Interviewer: The target is bacterial pyridoxamine 5'-phosphate oxidase: MTHDTAVVHTIRTLLEAQRLGVLSTHCQGHPYASLVAFGFTEDLSHLFFATPRSTRKYGNMAVDDRVAMLIDSRSNGETDFHEARAVTVTGRVSESSGPDAAPFKKLYLARHPYLNDFLAAPTCAFMVVTVRRCVLVERFQNVTDYEVTS

The starting minibinder is: SKMLEELMSEEELEELLRLLLRIGANGDDPEVAAREIREMIRLVAKHLASKSGYTVEELYKALAEAFEEFEEERASQ

Predicted starting complex, target first:
């Protein structure tokens, strides 16, 4: 297993175990954090989530497509300093629809099947992040930087 | 609720309730936030109704009650 393969496996394992993540968007540099139910591709090239079009996060992403997502395993217990992992994913987001969205929606609904009709509603936007970079932090300050090249 | 336990895992239900709570907490306008919460509950109820013998109205009520209880628990922490 190569170094990059091991890092990808570690990040994937973290993402598989977590269902919600923190999305960071901004309006003219003013940050806004929100909670999203997310899906991801096994090669970590894309993350995706759904949001009502009426939300602040949607408005922010419509103006500036640079986003970050934080996914972590914190238990809010004393062991977090020794066992917790977190990944910060950065990339560019776009709204996806039709055939281009279908494979991502399939992965999303496998994880969140109860959101099927929410995802289908015309008031819902399906957002796909093209991942640029993942920064993995584990075991108190162990930091691994993984750049997604393509 | 027994009805929700038949149709959703505990993990799925908690996930939904946490999403709804965040809509309420981050809303700039309480009336807009309340409308968004009700609409999400309705669409989840519609999906669950399509998979069961329960009506949308029954599932909506069960989900709304679960959210109210979840809000009360979180507010007391």
């Amino acid at each position: 297993m190569t170094h990059d393969t091991a890092v990808v496996h570690t990040i994937r394992t973290l993402l598989e175990a977590q269902r919600l993540g923190v999305l960071s968007t901004h309006c003219q540099g003013h940050p806004y954090a929100s909670l999203v139910a997310f899906g991801f591709t096994e090669d970590l090239s894309h993350l995706f989530f759904a949001t009502p079009r009426s939300t602040r996060k949607y408005g922010n992403m419509a103006v500036d497509d640079r986003v970050a997502m934080l996914i972590d395993s914190r238990s809010n217990g004393e062991t977090d300093f020794h066992e917790a992992r977190a990944v910060t994913v950065t990339g560019r987001v776009s709204e996806s629809s039709g055939p281009d969205a279908a494979p991502f929606k399939k992965l999303y609904l496998a994880r969140h099947p109860y959101l099927n009709d929410f995802l289908a509603a015309p008031t819902c936007a399906f957002m796909v992040v093209t991942v640029r970079r993942c920064v993995l932090v584990e075991r108190f300050q162990n930091v691994t930087d993984y750049e997604v090249t393509s | 609720s027994k009805m929700l336990e038949e149709l959703m895992s505990e993990e799925e239900l908690e996930e939904l309730l946490r999403l709804l709570l965040r809509i309420g907490a981050n809303g700039d306008d309480p009336e807009v936030a309340a409308r968004e919460i009700r609409e999400m509950i309705r669409l989840v109820a519609k999906h669950l109704a399509s998979k069961s013998g329960y009506t949308v109205e029954e599932l909506y009520k069960a989900l709304a009650e679960a959210f109210e209880e979840f809000e009360e628990e979180r507010a007391s922490q």

Designer: All the structures and binding outcomes here are computed predictions, not measurements.

Interviewer: In the first trial, is the binder's Leu16Ala variant worse at binding than the start?

Designer: Yes, it's predicted to be far worse. Leu16, in binder helix 2, rests against the target's Tyr114. Alanine yields no reliable pose, perhaps because it's too short to cover that ring. The start remains the template, the design each substitution is made on.

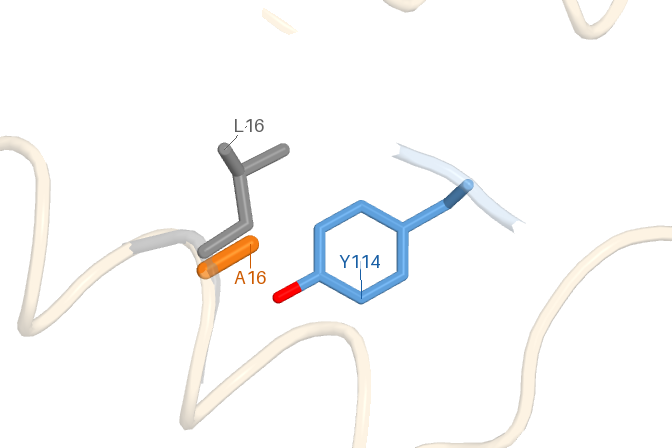
Leu16Ala overlaid on the template's pose near target Tyr114, with the old side chain gray, the new one orange and target residues blue. In every panel, a dashed line is a polar contact in that particular model; the text goes by what most predictions agree on, which may be fewer bonds.

Interviewer: What's the verdict on Asn26Met?

Designer: Unfavourable, with much weaker predicted binding. Asn26, in helix 2, touches target Tyr32 and hydrogen-bonds to the backbone of target Ala33. Methionine leaves the placement uncertain, possibly because this spot needs a short polar group.

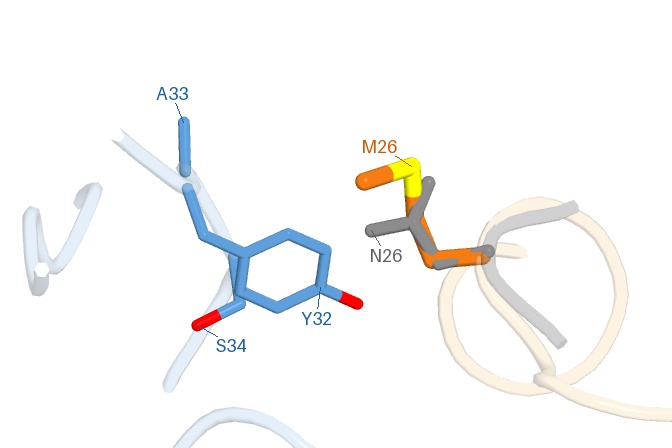
Asn26Met overlaid near target Tyr32, Ala33 and Ser34.

Interviewer: How's binding affected by Glu11Asp?

Designer: It isn't, really, in the prediction. Glu11, in helix 2, forms a salt bridge with target Arg19, while the shorter aspartate makes no lasting contact. The bridge seems dispensable, though the template keeps Glu11.

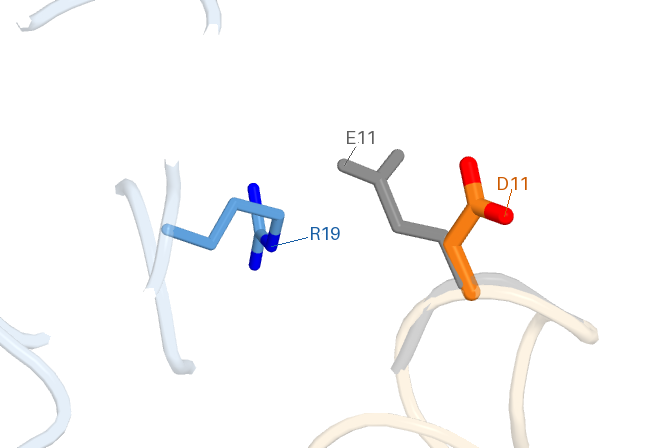
Glu11Asp beside target Arg19.

Interviewer: Where does Glu15Tyr land relative to the template?

Designer: Far below it, as modelled. Glu15, in helix 2, lies against the target's Arg19, Leu20 and Tyr114, pairing with Arg19's charge and hydrogen-bonding to His112 and Tyr114. Tyrosine gives no dependable complex, and its ring may be too bulky here.

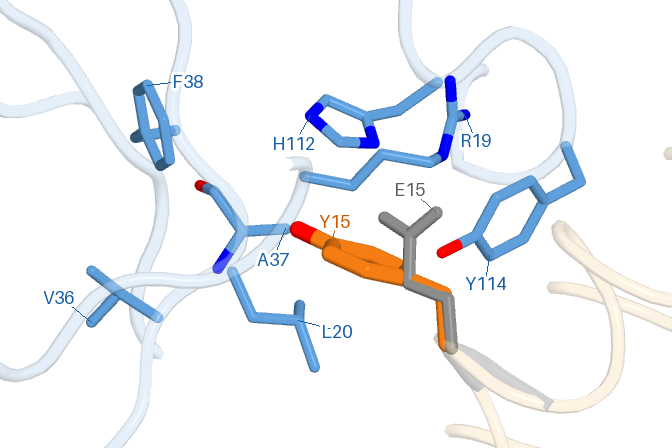
Glu15Tyr overlaid among target Arg19, Leu20, His112 and Tyr114.

Interviewer: Should I prioritize Val44Arg when choosing which binders to make?

Designer: No, predicted binding falls sharply. Val44, in helix 3, touches target Tyr114. The arginine variant can't be placed reliably, suggesting that a long, charged side chain fits poorly beside that ring.

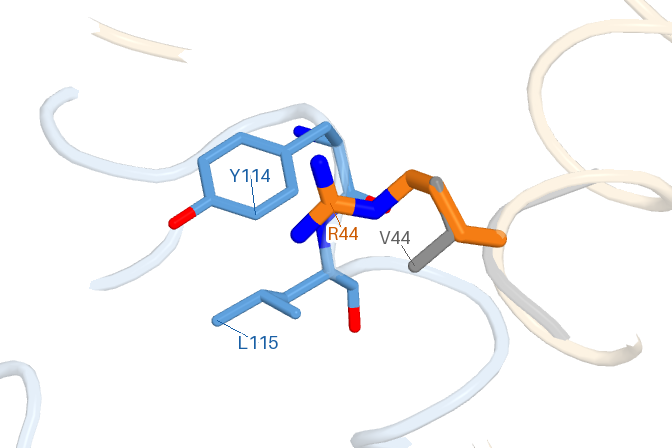
Val44Arg overlaid near target Tyr114 and Leu115.

Interviewer: Is Glu15Thr worse at binding than the template?

Designer: No, it's predicted to be better. Threonine gives up glutamate's salt bridge and hydrogen bonds but stays against target Leu20 and Tyr114. A compact, uncharged residue may be easier to bury between them. Thr15 joins the template.

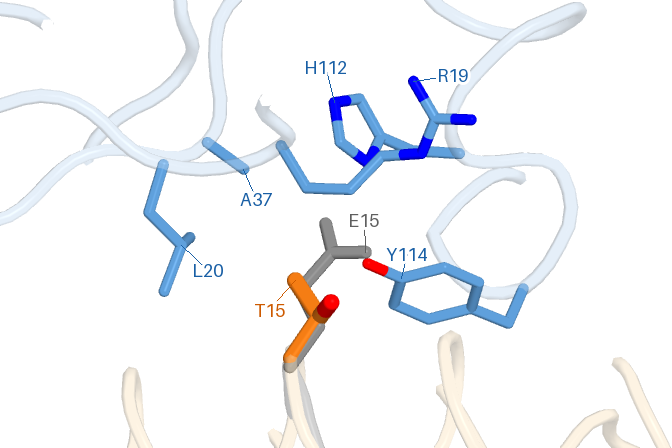
Glu15Thr among target Arg19, Leu20, His112 and Tyr114.

Interviewer: What's the verdict on Asp28Leu?

Designer: Unfavourable, with weaker computed binding. Asp28, in a binder loop, makes a salt bridge with target Arg56. Leucine has no charge and finds no steady partner, which probably explains the drop.

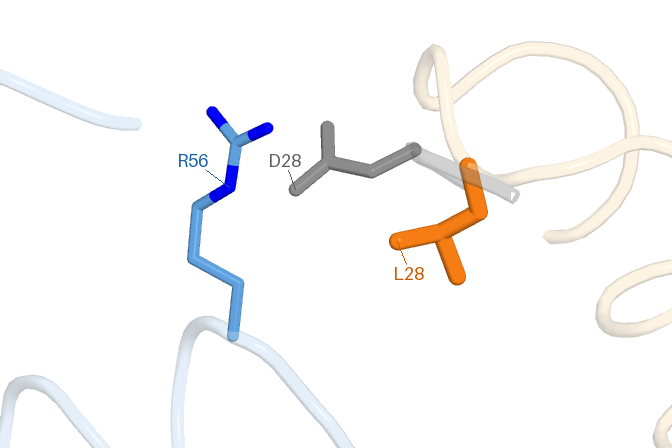
Asp28Leu beside target Arg56.

Interviewer: How's binding affected by Asp28Trp?

Designer: Very negatively, in the prediction. Tryptophan also removes the charge facing target Arg56, and the binder's whole placement becomes doubtful. Its bulk may add to the cost. Asp28 stays.

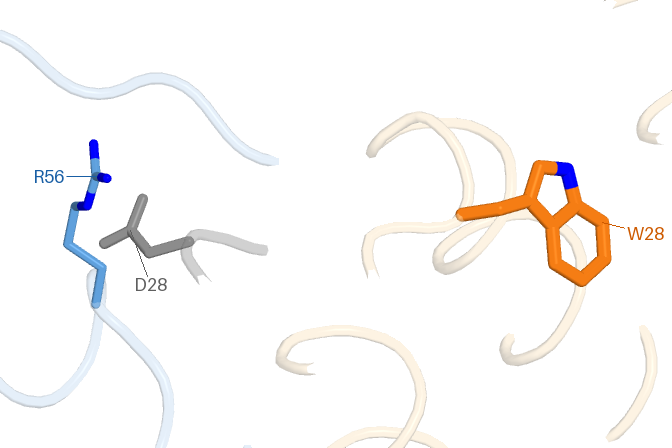
Asp28Trp overlaid near target Arg56.

Interviewer: Where does Glu12Arg land relative to the template?

Designer: Far below it in predicted binding. Glu12, in helix 2, leans on target Tyr114. Arginine gives no trustworthy pose, so the contacts can't tell us whether size or reversed charge is responsible.

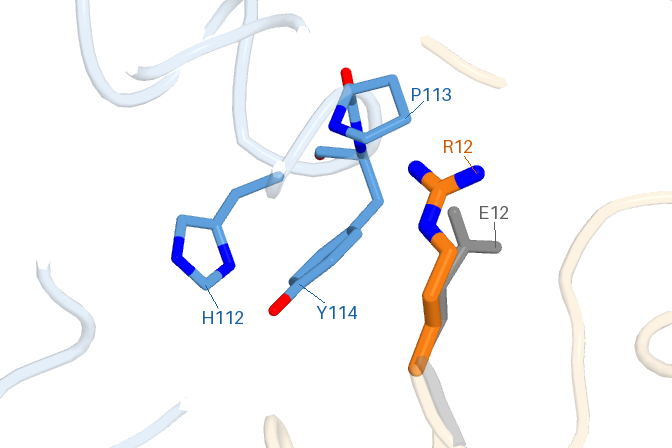
Glu12Arg overlaid near target His112, Pro113 and Tyr114.

Interviewer: Should I prioritize Glu36Leu?

Designer: No, expected binding drops steeply. Glu36, in helix 3, hydrogen-bonds to Ser54 in a target loop. Leucine's side chain can't make that bond, which may be why no convincing complex emerges.

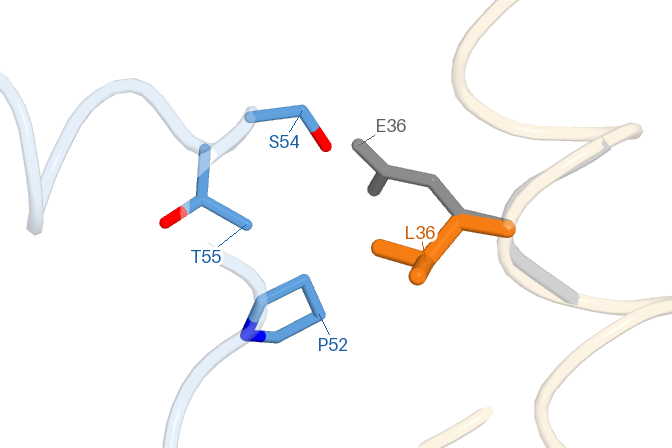
Glu36Leu overlaid near target Pro52, Ser54 and Thr55.

Interviewer: Is Thr15Leu worse at binding than the template?

Designer: Yes, far worse, as modelled. Leucine keeps threonine's contact with target Leu20 but trades Tyr114 for Arg19, and binder Glu11 loses its bridge to Arg19. Since Glu11Asp sheds that bridge harmlessly, a poor fit for the larger side chain is the likelier cause.

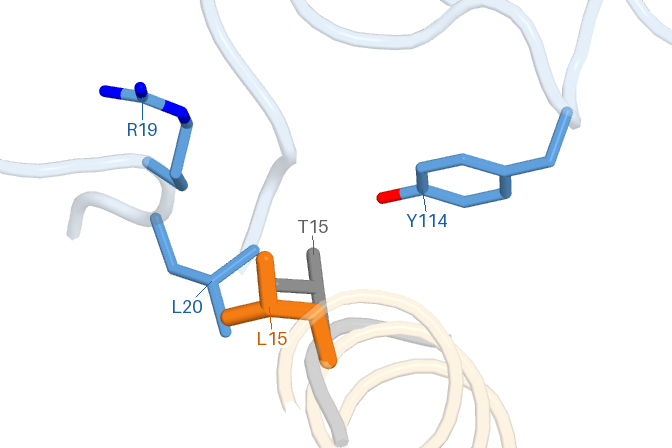
Thr15Leu among target Arg19, Leu20 and Tyr114.

Interviewer: What's the verdict on Glu36Lys?

Designer: Unfavourable, with far weaker predicted binding and an uncertain pose. Like leucine, lysine lacks a side chain that can accept a hydrogen bond from target Ser54. Both trials suggest that glutamate's acceptor oxygens or negative charge matter.

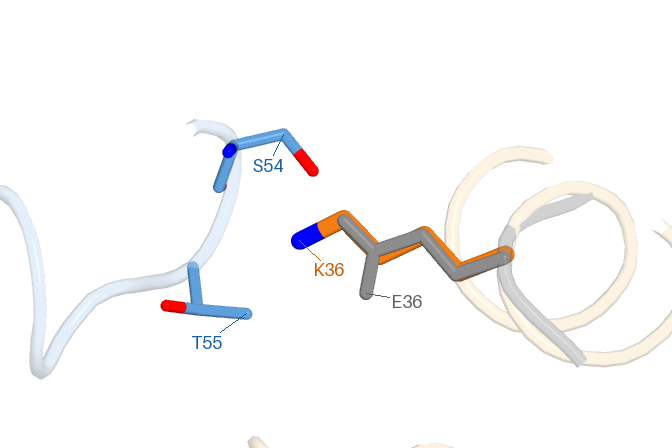
Glu36Lys overlaid near target Ser54 and Thr55.

Interviewer: How's binding affected by Arg22Gln?

Designer: Positively, the prediction says. Arg22, in helix 2, rests on Leu35 in a target strand. Glutamine touches target Ser34 and hydrogen-bonds to Leu35's backbone, so its amide seems well matched to that strand. The template takes Gln22 alongside Thr15.

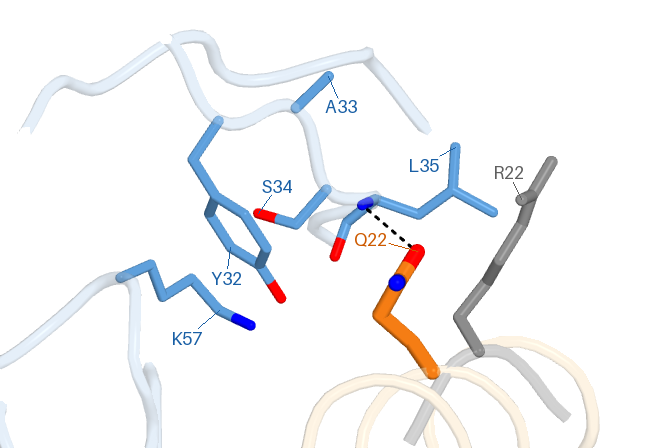
Arg22Gln beside target Ala33, Ser34 and Leu35.

Interviewer: Where does Leu16Gly land relative to this template?

Designer: Far below it, as computed. Glycine only grazes target Tyr114, where leucine sits snugly, and binder Met40 loses contact with target Phe118. As with alanine, missing hydrophobic bulk is a likely reason, and glycine may also loosen the helix.

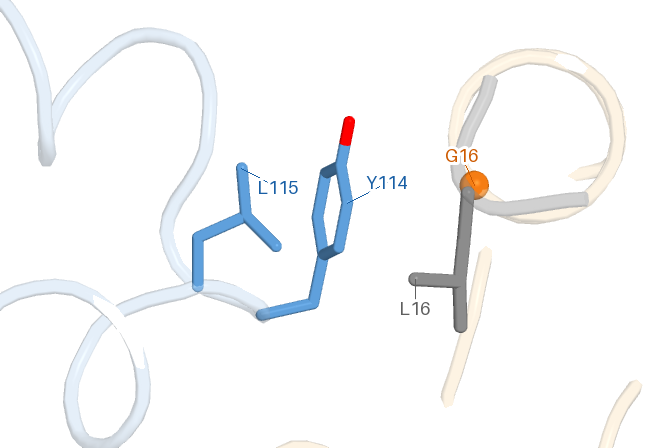
Leu16Gly beside target Tyr114 and Leu115.

Interviewer: Should I prioritize Asn26Asp?

Designer: Yes, predicted binding rises. In the current template, Asn26 hydrogen-bonds to target Tyr32. Aspartate keeps that bond, nestles against the target's Tyr32 and Thr55, and adds a salt bridge to its Lys57. Binder Ile23 also gains contact with target Pro52. Adding a complementary charge with almost no change in shape probably accounts for the gain, and Asp26 is carried forward.

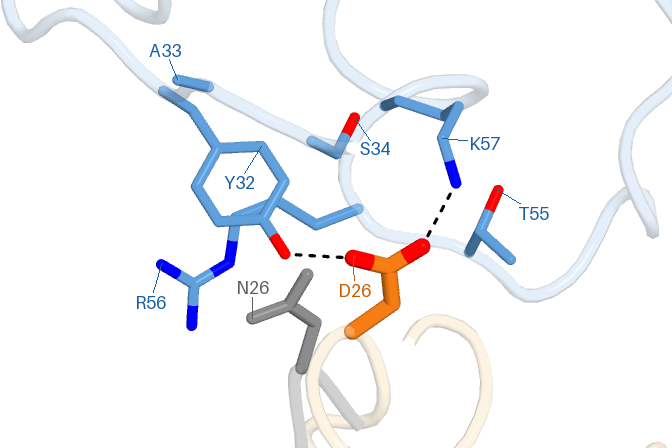
Asn26Asp among target Tyr32, Thr55 and Lys57.

Interviewer: Is Gln22Leu worse at binding than the template?

Designer: Yes, it's predicted to be much worse. Leucine touches the target's Leu20, Leu35 and Val36, but loses Ser34 and the hydrogen bond to Leu35's backbone. Elsewhere, binder Glu12 gains a hydrogen bond to target Tyr114, and binder Leu19 reaches target His112 and Leu115. Meanwhile, binder Glu11 and Thr15 part from target Arg19 and Leu20, respectively. That rearrangement suggests glutamine helps position the helix, and the template keeps it.

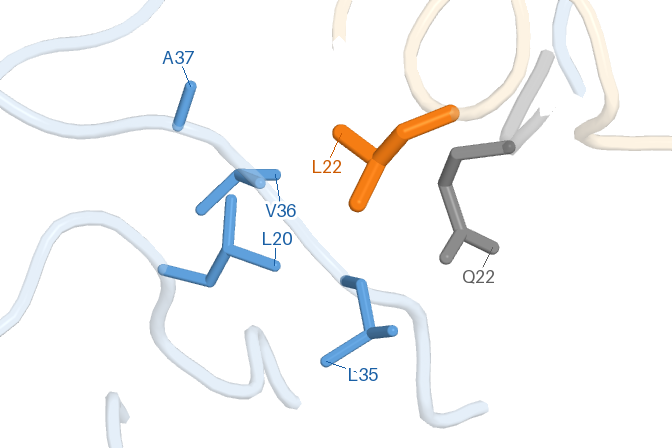
Gln22Leu near target Leu20, Leu35 and Val36, with the template laid onto the variant's pose.

Interviewer: Which design ranks highest overall?

Designer: The one carrying Glu15Thr, Arg22Gln and Asn26Asp. It has a confidently modelled interface and is predicted to bind far better than the start.

Its sequence is: SKMLEELMSEEELETLLRLLLQIGADGDDPEVAAREIREMIRLVAKHLASKSGYTVEELYKALAEAFEEFEEERASQ

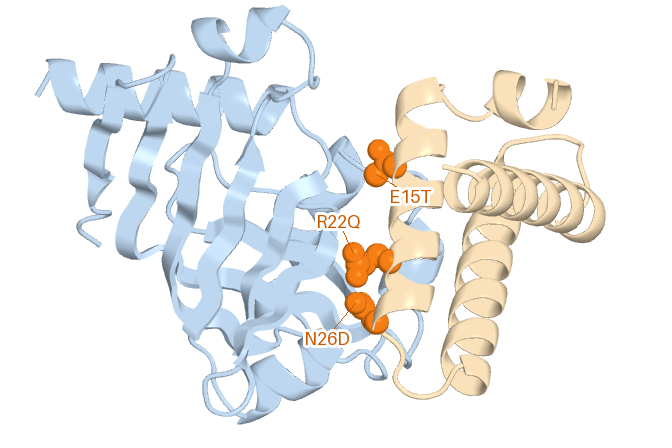
The whole final complex, with the target pale blue, the binder pale orange and the side chains that differ from the start as orange spheres.

Interviewer: What does this target want from a binder?

Designer: The predictions favor close packing around the target's Tyr114 and Leu20, with a compact threonine at binder position 15 and a full-sized leucine at 16. Binder Leu19, Met40 and Leu43 extend the hydrophobic contact to target Val36 and Phe118, though no trial tests them.

They also favor specific polar partners: binder Gln22 for the backbone of target Leu35, Asp26 for target Tyr32 and Lys57, Asp28 for target Arg56, and Glu36 for target Ser54. Binder position 11 tolerates either acidic residue.

The substitutions they disfavor are those that shrink position 16, put leucine or tyrosine at 15, introduce arginine at 12 or 44 or lysine at 36, or replace the polar side chains at 22, 26, 28 and 36 with hydrophobic ones.